User: The target is a response regulator from Alphaproteobacteria, possibly just one domain of it, and the binder is a nanobody.

Target sequence: MARVLVVEDEFVIALNASMLLEDEGMLVDTAYDGAEALEMIVSNPPSLIVTDYMMPVMDGLELITALRRQGWRGPIILATAISEDRLPSNYKGGHDAYISKPYMAGDFVSLVKELLARAGQ

Starting nanobody: EVQLVESGGGLVQPGGSLRLSCAASGFTVSTSAMAWFRQAPGKEREGVSGIITRSGRTYYADSVKGRFTISSDNAKNTVYLQMNSLRPEDTAVYYCARVLSREDRENSGDLLFYWGKGTLVTVSS

Backbone model:
Amino acid sequence: MARVLVVEDEFVIALNASMLLEDEGMLVDTAYDGAEALEMIVSNPPSLIVTDYMMPVMDGLELITALRRQGWRGPIILATAISEDRLPSNYKGGHDAYISKPYMAGDFVSLVKELLARAGQ
Amino acid sequence: EVQLVESGGGLVQPGGSLRLSCAASGFTVSTSAMAWFRQAPGKEREGVSGIITRSGRTYYADSVKGRFTISSDNAKNTVYLQMNSLRPEDTAVYYCARVLSREDRENSGDLLFYWGKGTLVTVSS
């Protein structure tokens, strides 16, 4: 039983992602910015993180960087409308997969399942 | 035959409270995802709160966190929105919505909704 953390500041997008994953039998938590997400991950590490880039307080790239610096090794999906080649040049990576928004429901679910299978066996 | 009937709207002073109800028929709330949206004059409809009733997971827009609470009463097939500490900017028509299941969507990543008729909330001194 996998627990996924969705980090997304837009209510409708967070709700949609959560419904898609819960329909597949996953447990889903949500955080509305990177700082909230960090607190949740430290207290209860998820099996996988899906994060947006553009969020208030702490953005998704800052979140990913902080997690890897702290040694968290779980799979991370970066989900954003910003194309991957337009991410800031100072971002050194750290996500395991990228999906552009808006995404097809099947593509999103398949990607999450693929990464969970690799990580959790 | 799906119907969503909102009630409980009205005029309230800033700082006041209202409880909105959404009575559903033609489907079962307890196996659905439900949401409240609102539309202020001249603005686009925006999400306020949602609930996935199967898991009890709730969702809130930043502007209403800590002030609004969504809940369901499965025996009455009804969803509620408790609105506390109301502000003038909460003035809007509030809509209950059933979030359509994945099989009802055309492989789109976009959410689709079945909408109620709306209930007006006015927050004014």

How does this design sit on the target?

Model: No binder here has been made or tested, so all structures and outcomes are computed. Numbering is sequential along each chain, with no antibody scheme.

The nanobody lies along a target helix. Its Ala33, Ile52 and Val99 gather around the target's Met19, Tyr59 covers Phe11, Leu15, Ser18 and Thr30, and Leu111 rests on Val12 and Asn16. The binder's Arg54, Arg57 and Arg102 pair with the target's Asp23, Asp29 and Glu24, respectively, and Ser55 hydrogen-bonds to Glu22.

User: What happens with asparagine in place of the binder's Arg102, in CDR3?

Model: The swap is predicted to be neutral, so the starting design remains the current lead. Asparagine gives up the salt bridge to the target's Glu24 but still leans on Leu20, which suggests that this charge pair adds little.

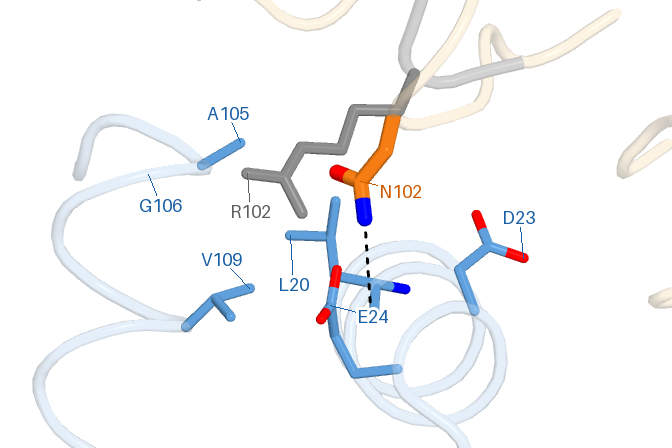
Asparagine in place of Arg102 near Leu20 and Glu24, with the old side chain gray, the new one orange and target residues blue. Throughout, dashed lines are the polar contacts of just the one model drawn; the discussion ignores those that don't recur across predictions.

User: And aspartate in place of Ser55, in CDR2?

Model: The predicted effect is negative, and the swap is dropped. Serine hydrogen-bonds to the target's Glu22, which aspartate would probably repel. That explanation is tentative, because the variant cannot be placed reliably on the target.

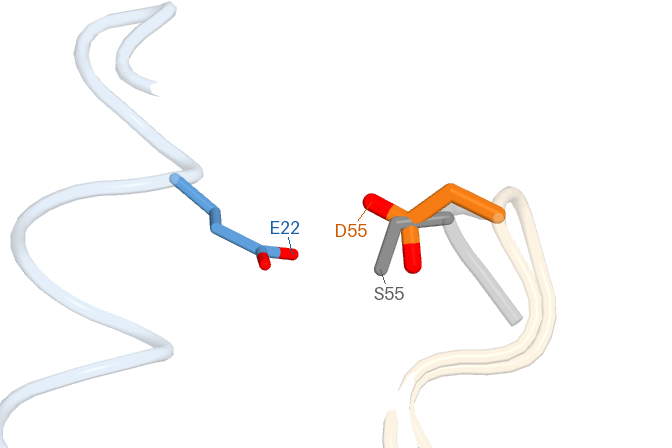
Aspartate in place of Ser55 near the target's Glu22, with the variant overlaid on the earlier design's pose.

User: What about arginine in place of Ser101, in CDR3?

Model: This variant is superior by the score and becomes the current lead. Serine makes no lasting contact, whereas arginine lies across the target's Met19 and Leu20 and forms a salt bridge with Asp23. Either the nonpolar stem or the charged tip could help. Elsewhere, the binder's Tyr59 leaves Phe11 and moves its hydrogen bond from Ser18 to Glu22.

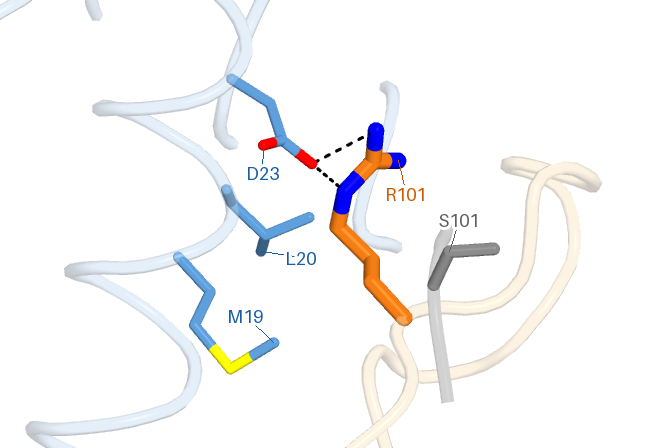
Arginine in place of Ser101, with the target's Met19, Leu20 and Asp23.

User: Next door, how does asparagine in place of Leu100 fare?

Model: By the model, it is about as likely to bind, and the current lead stands. Both side chains only graze the target's Met19, so there seems to be little to lose here.

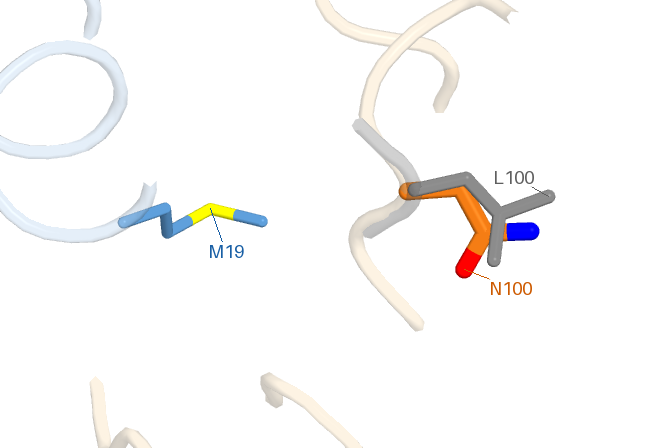
Asparagine in place of Leu100, with the target's Met19.

User: What does tryptophan in place of Gly50, in CDR2, do?

Model: It is expected to be a much stronger binder and takes over as the current lead. Glycine hardly reaches the target's Phe11. Tryptophan spreads over Phe11, Ala14, Leu15, Ser18 and Thr30 and hydrogen-bonds to the Phe11 backbone. Its broad ring probably fills a gap over this largely nonpolar patch, outweighing the loss of the salt bridge from the binder's Arg54 to Asp23.

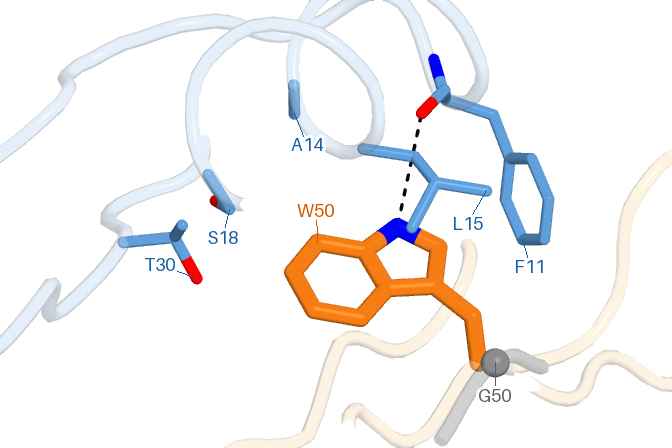
Tryptophan in place of Gly50, with the target's Phe11, Ala14, Leu15, Ser18 and Thr30.

User: Suppose we combine aspartate in place of Ser55, phenylalanine in place of Tyr59 and lysine in place of Arg101?

Model: The combination is inferior by the score and is set aside. Aspartate again replaces a hydrogen-bond partner of the target's Glu22 with a like charge. Phenylalanine keeps tyrosine's packing but cannot hydrogen-bond to the backbone of the target's Glu8 and Asp9. Lysine retains Met19 and Asp23 but loses Leu20. Aspartate is a suspect, given its earlier result, though the others may contribute.

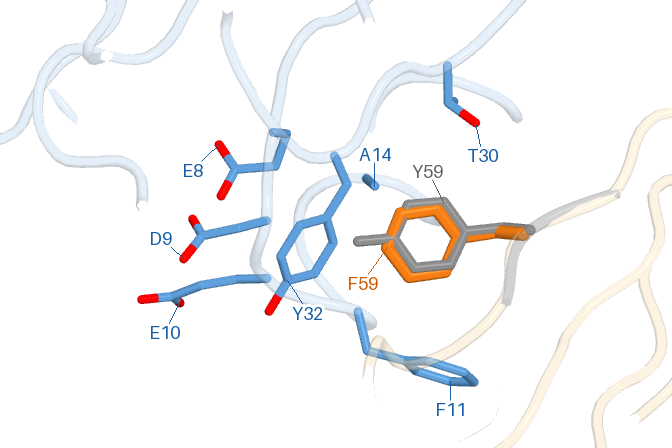
Phenylalanine in place of Tyr59, with the target's Glu8, Asp9, Phe11, Ala14 and Thr30.

User: How about serine in place of Arg57, in CDR2?

Model: No real change is predicted, so the current lead keeps arginine. Serine loses the salt bridge to the target's Asp29 and the packing on Val28, but preserves the hydrogen bond to the Val28 backbone and adds one to Glu22, which may compensate.

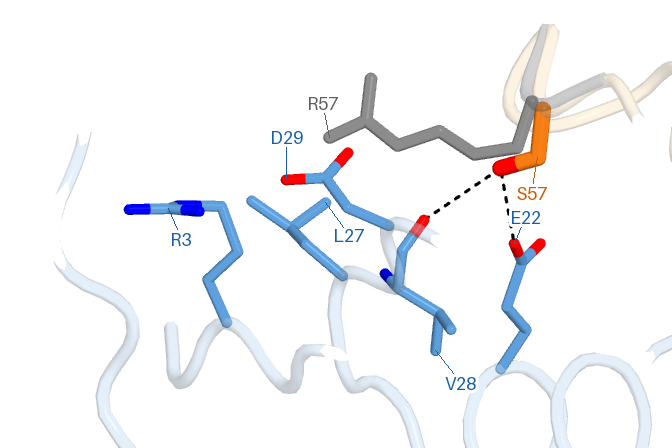
Serine in place of Arg57, with the target's Glu22, Val28 and Asp29.

User: And proline in place of Ile52, in the same loop?

Model: That is predicted to be deleterious, and isoleucine stays. It fits against the target's Ser18, Met19 and Glu22, while proline only brushes Glu22. The binder's Trp50 also loses Ser18, and Arg57 loses Val28, so proline may disturb the loop as well as leave a gap.

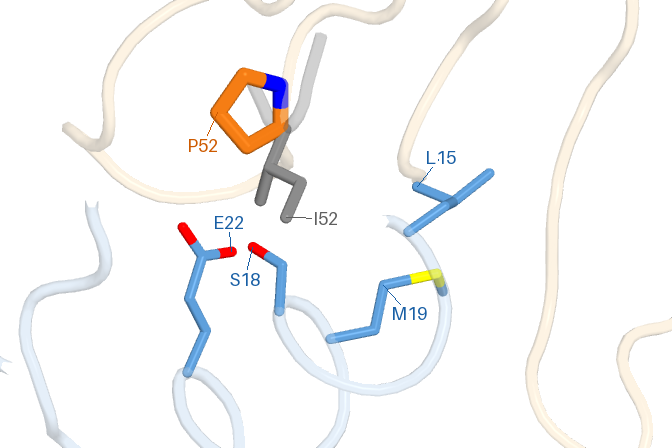
Proline in place of Ile52, with the target's Ser18, Met19 and Glu22.

User: What comes of threonine in place of Ala33, histidine in place of Tyr59 and serine in place of Asn107, together?

Model: The predicted effect is positive, and all three enter the current lead. In CDR1, threonine keeps alanine's contact with the target's Met19. Histidine stays on Phe11 and Thr30, loses Ala14, and trades hydrogen bonds to the Glu8 and Asp9 backbone for one to Thr30. In CDR3, serine forms a backbone hydrogen bond with the target's Ala105, which asparagine scarcely touches. The binder's Arg54 also regains Asp23. No single swap can be given the credit.

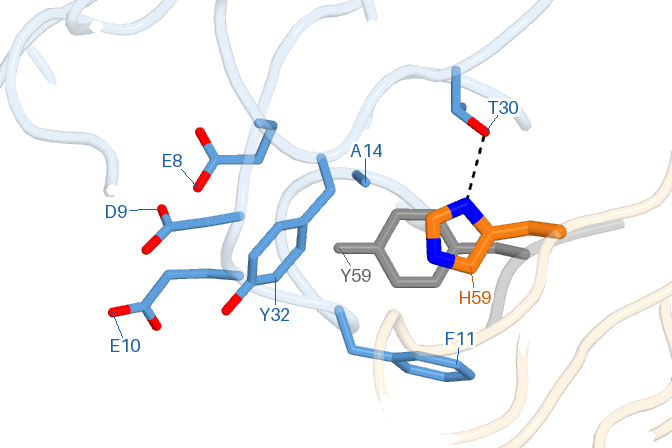
Histidine in place of Tyr59, with the target's Glu8, Asp9, Phe11, Ala14 and Thr30.

User: What if we put threonine in place of Arg101?

Model: The predicted effect is negligible, and arginine is retained. In the current lead it lies on the target's Met19 and Leu20 without the earlier salt bridge, and threonine covers the same residues. Packing therefore seems to matter more here than positive charge.

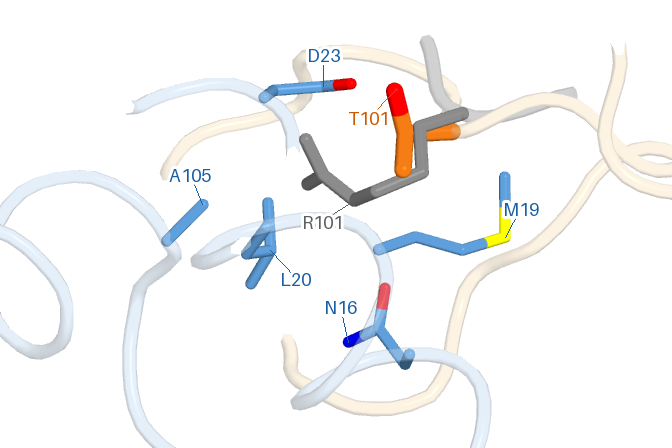
Threonine in place of Arg101, with the target's Met19, Leu20 and Asp23.

User: How does aspartate in place of Gly109, in CDR3, turn out?

Model: It is level with the current lead by the score and is not adopted. Both residues merely skim the target's Asn16. The binder's Arg54 loses Asp23 and its Ser107 loses Ala105, apparently at little cost.

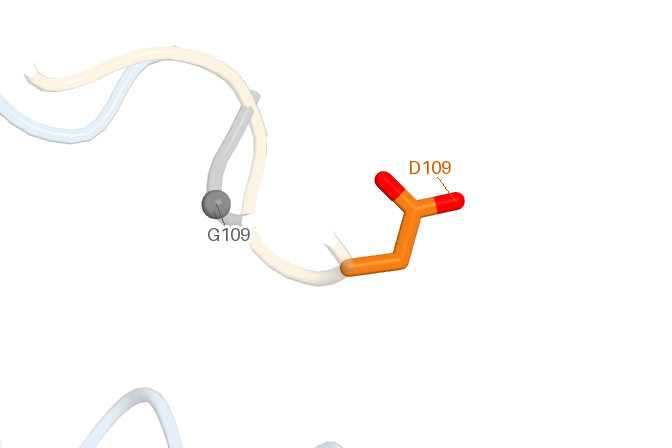
Aspartate in place of Gly109, with the old binder overlaid on the new pose and no target residue near enough to draw.

User: And phenylalanine in place of Trp50?

Model: It is expected to bind about as well, so tryptophan remains. Phenylalanine still covers the target's Phe11, Ala14 and Leu15, and touches Ser18 instead of Thr30. Either aromatic ring seems to suit the patch.

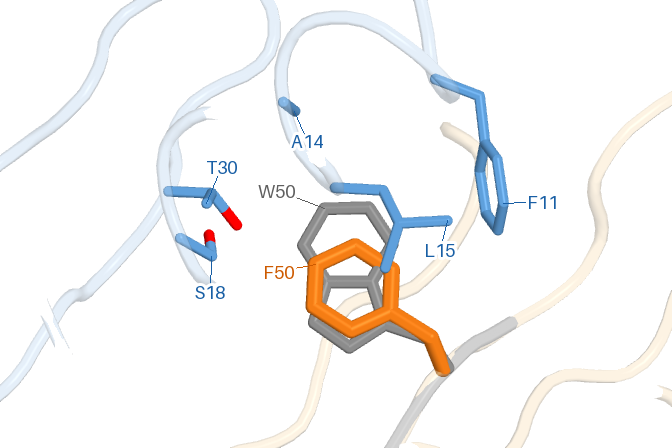
Phenylalanine in place of Trp50, with the target's Phe11, Ala14, Leu15, Ser18 and Thr30.

User: What about glycine in place of Trp50, tyrosine in place of His59 and threonine in place of Arg101, all at once?

Model: This variant is far less likely to bind, by the model, and is discarded. Glycine all but vacates the patch around the target's Phe11. Tyrosine keeps Thr30 but leaves Phe11 for Ser18 and Glu22, threonine holds Met19 without Leu20, and the whole pose shifts. Uncovering Phe11 from both positions is a plausible cause, but the swaps are not separated here.

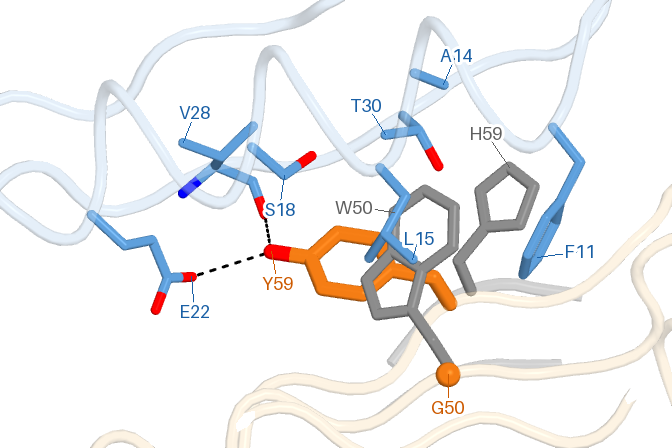
Tyrosine in place of His59 and glycine in place of Trp50, with the target's Phe11, Leu15, Ser18, Glu22 and Thr30.

User: What does alanine in place of Gly109 do?

Model: It is predicted to be neutral and is not carried forward. Like glycine and aspartate, alanine has only a glancing contact with the target's Asn16, so this position looks tolerant.

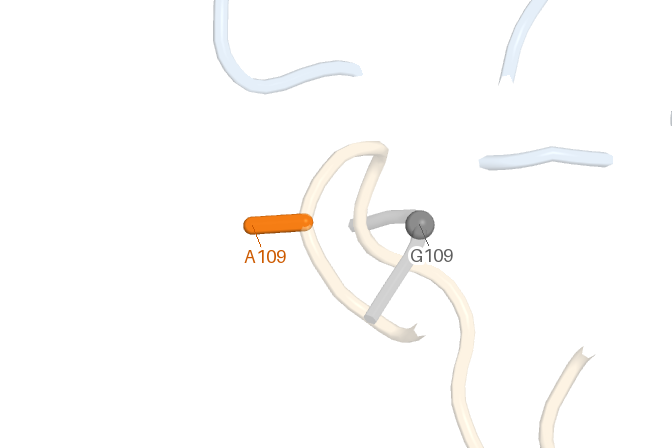
Alanine in place of Gly109, with the old binder overlaid on the new pose and no target residue within drawing range.

User: And glycine in place of Trp50 on its own?

Model: A weaker binder is expected, and the current lead holds. The ring's packing on the target's Phe11, Ala14, Leu15 and Thr30 is gone, and the binder's His59 slips from Phe11 to Leu15. This supports the value of the ring. The drop is smaller than in the triple swap, so the changes at 59 and 101 probably add to the harm there.

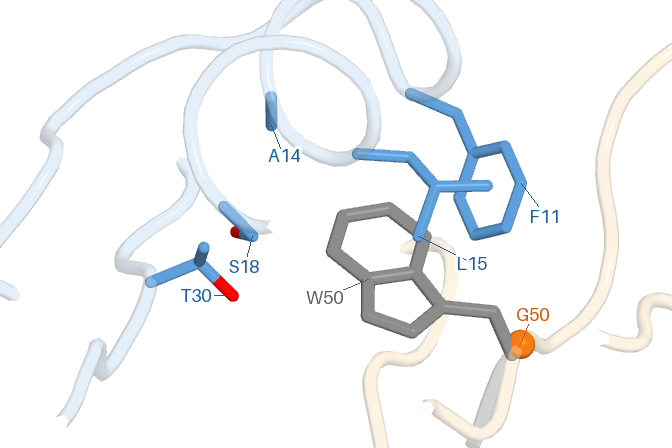
Glycine in place of Trp50, with the target's Phe11, Ala14, Leu15, Ser18 and Thr30.

User: How about glycine in place of Leu111, in CDR3?

Model: The variant is inferior by the score, so leucine stays. Leucine nestles against the target's Leu15 and Asn16, whereas glycine only just reaches Val12. The binder's Arg101 also loses Leu20. Lost nonpolar cover is the likely cost, perhaps along with a looser loop.

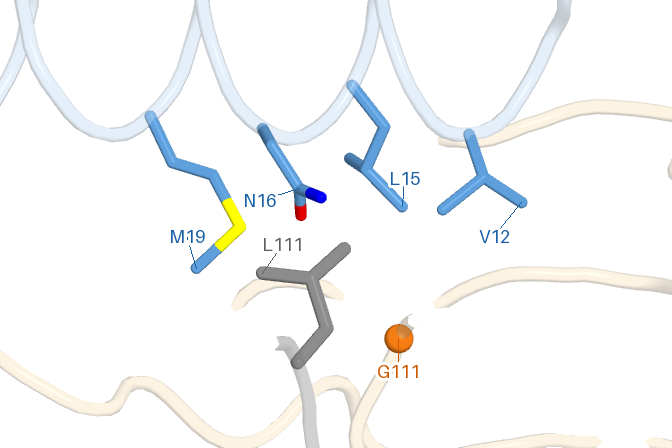
Glycine in place of Leu111, with the target's Val12, Leu15 and Asn16.

User: What happens with glutamine in place of Arg57, glutamate in place of Arg101 and tyrosine in place of Leu111?

Model: The predicted effect is strongly negative, and none is kept. Glutamine still touches the target's Glu22 but loses Leu27 and the Asp29 salt bridge. Glutamate keeps Met19, loses Leu20 and brings a negative charge close to Asp23. Tyrosine trades Leu15 for Val12 and hydrogen-bonds to Asn16. Since uncharged residues are tolerated at 57 and 101, repulsion from Asp23 is a reasonable suspect, but no variant isolates it.

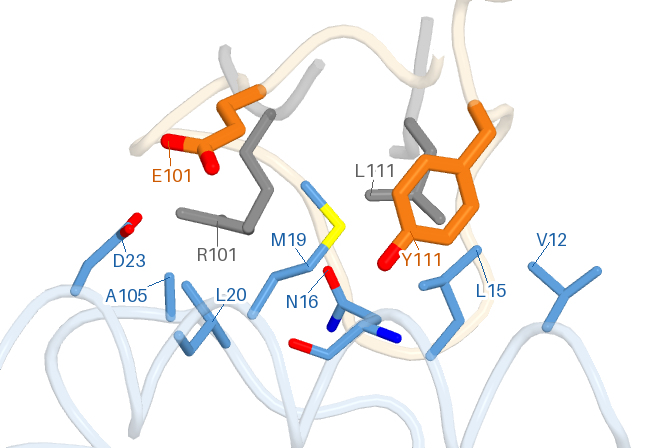
Tyrosine in place of Leu111 and glutamate in place of Arg101, with the target's Val12, Leu15, Asn16, Met19, Leu20 and Asp23.

User: Which design is best overall?

Model: The one carrying Thr33, Trp50, His59, Arg101 and Ser107. It is far superior to the start by the score, and its interface is predicted with confidence.

Final nanobody: EVQLVESGGGLVQPGGSLRLSCAASGFTVSTSTMAWFRQAPGKEREGVSWIITRSGRTHYADSVKGRFTISSDNAKNTVYLQMNSLRPEDTAVYYCARVLRREDRESSGDLLFYWGKGTLVTVSS

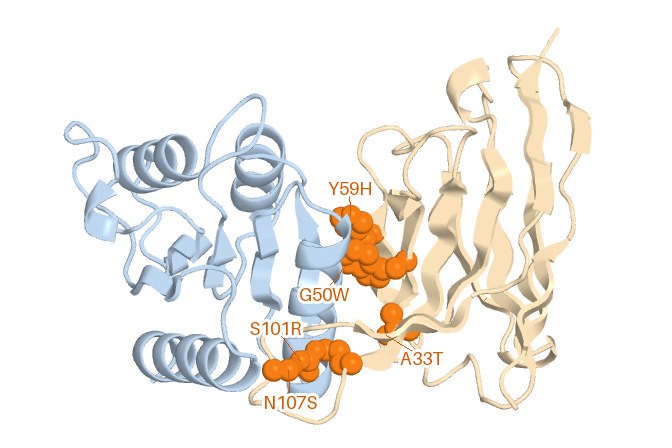
The final complex, with the target pale blue, the binder pale orange and side chains that differ from the start as orange spheres.

User: So what does this target want from a binder?

Model: The predictions favor nonpolar cover along the target helix from Phe11 to Leu20. Above all, they favor an aromatic ring at binder position 50, tryptophan or phenylalanine, over the target's Phe11, Ala14 and Leu15. Around it, they favor isoleucine at 52 against Ser18 and Met19, leucine at 111 against Leu15 and Asn16, and a side chain at 101 that reaches Met19 and Leu20, such as arginine or threonine. Serine at 55 suits the target's Glu22, while the binder's Thr33, His59 and Ser107 are supported only as a set.

The salt bridges from binder positions 57 and 102 look dispensable, and 100 and 109 tolerate the swaps tried. The predictions disfavor glycine at 50 or 111, proline at 52, and acidic side chains facing the target's own: aspartate at 55 beside Glu22 and, less certainly, glutamate at 101 beside Asp23.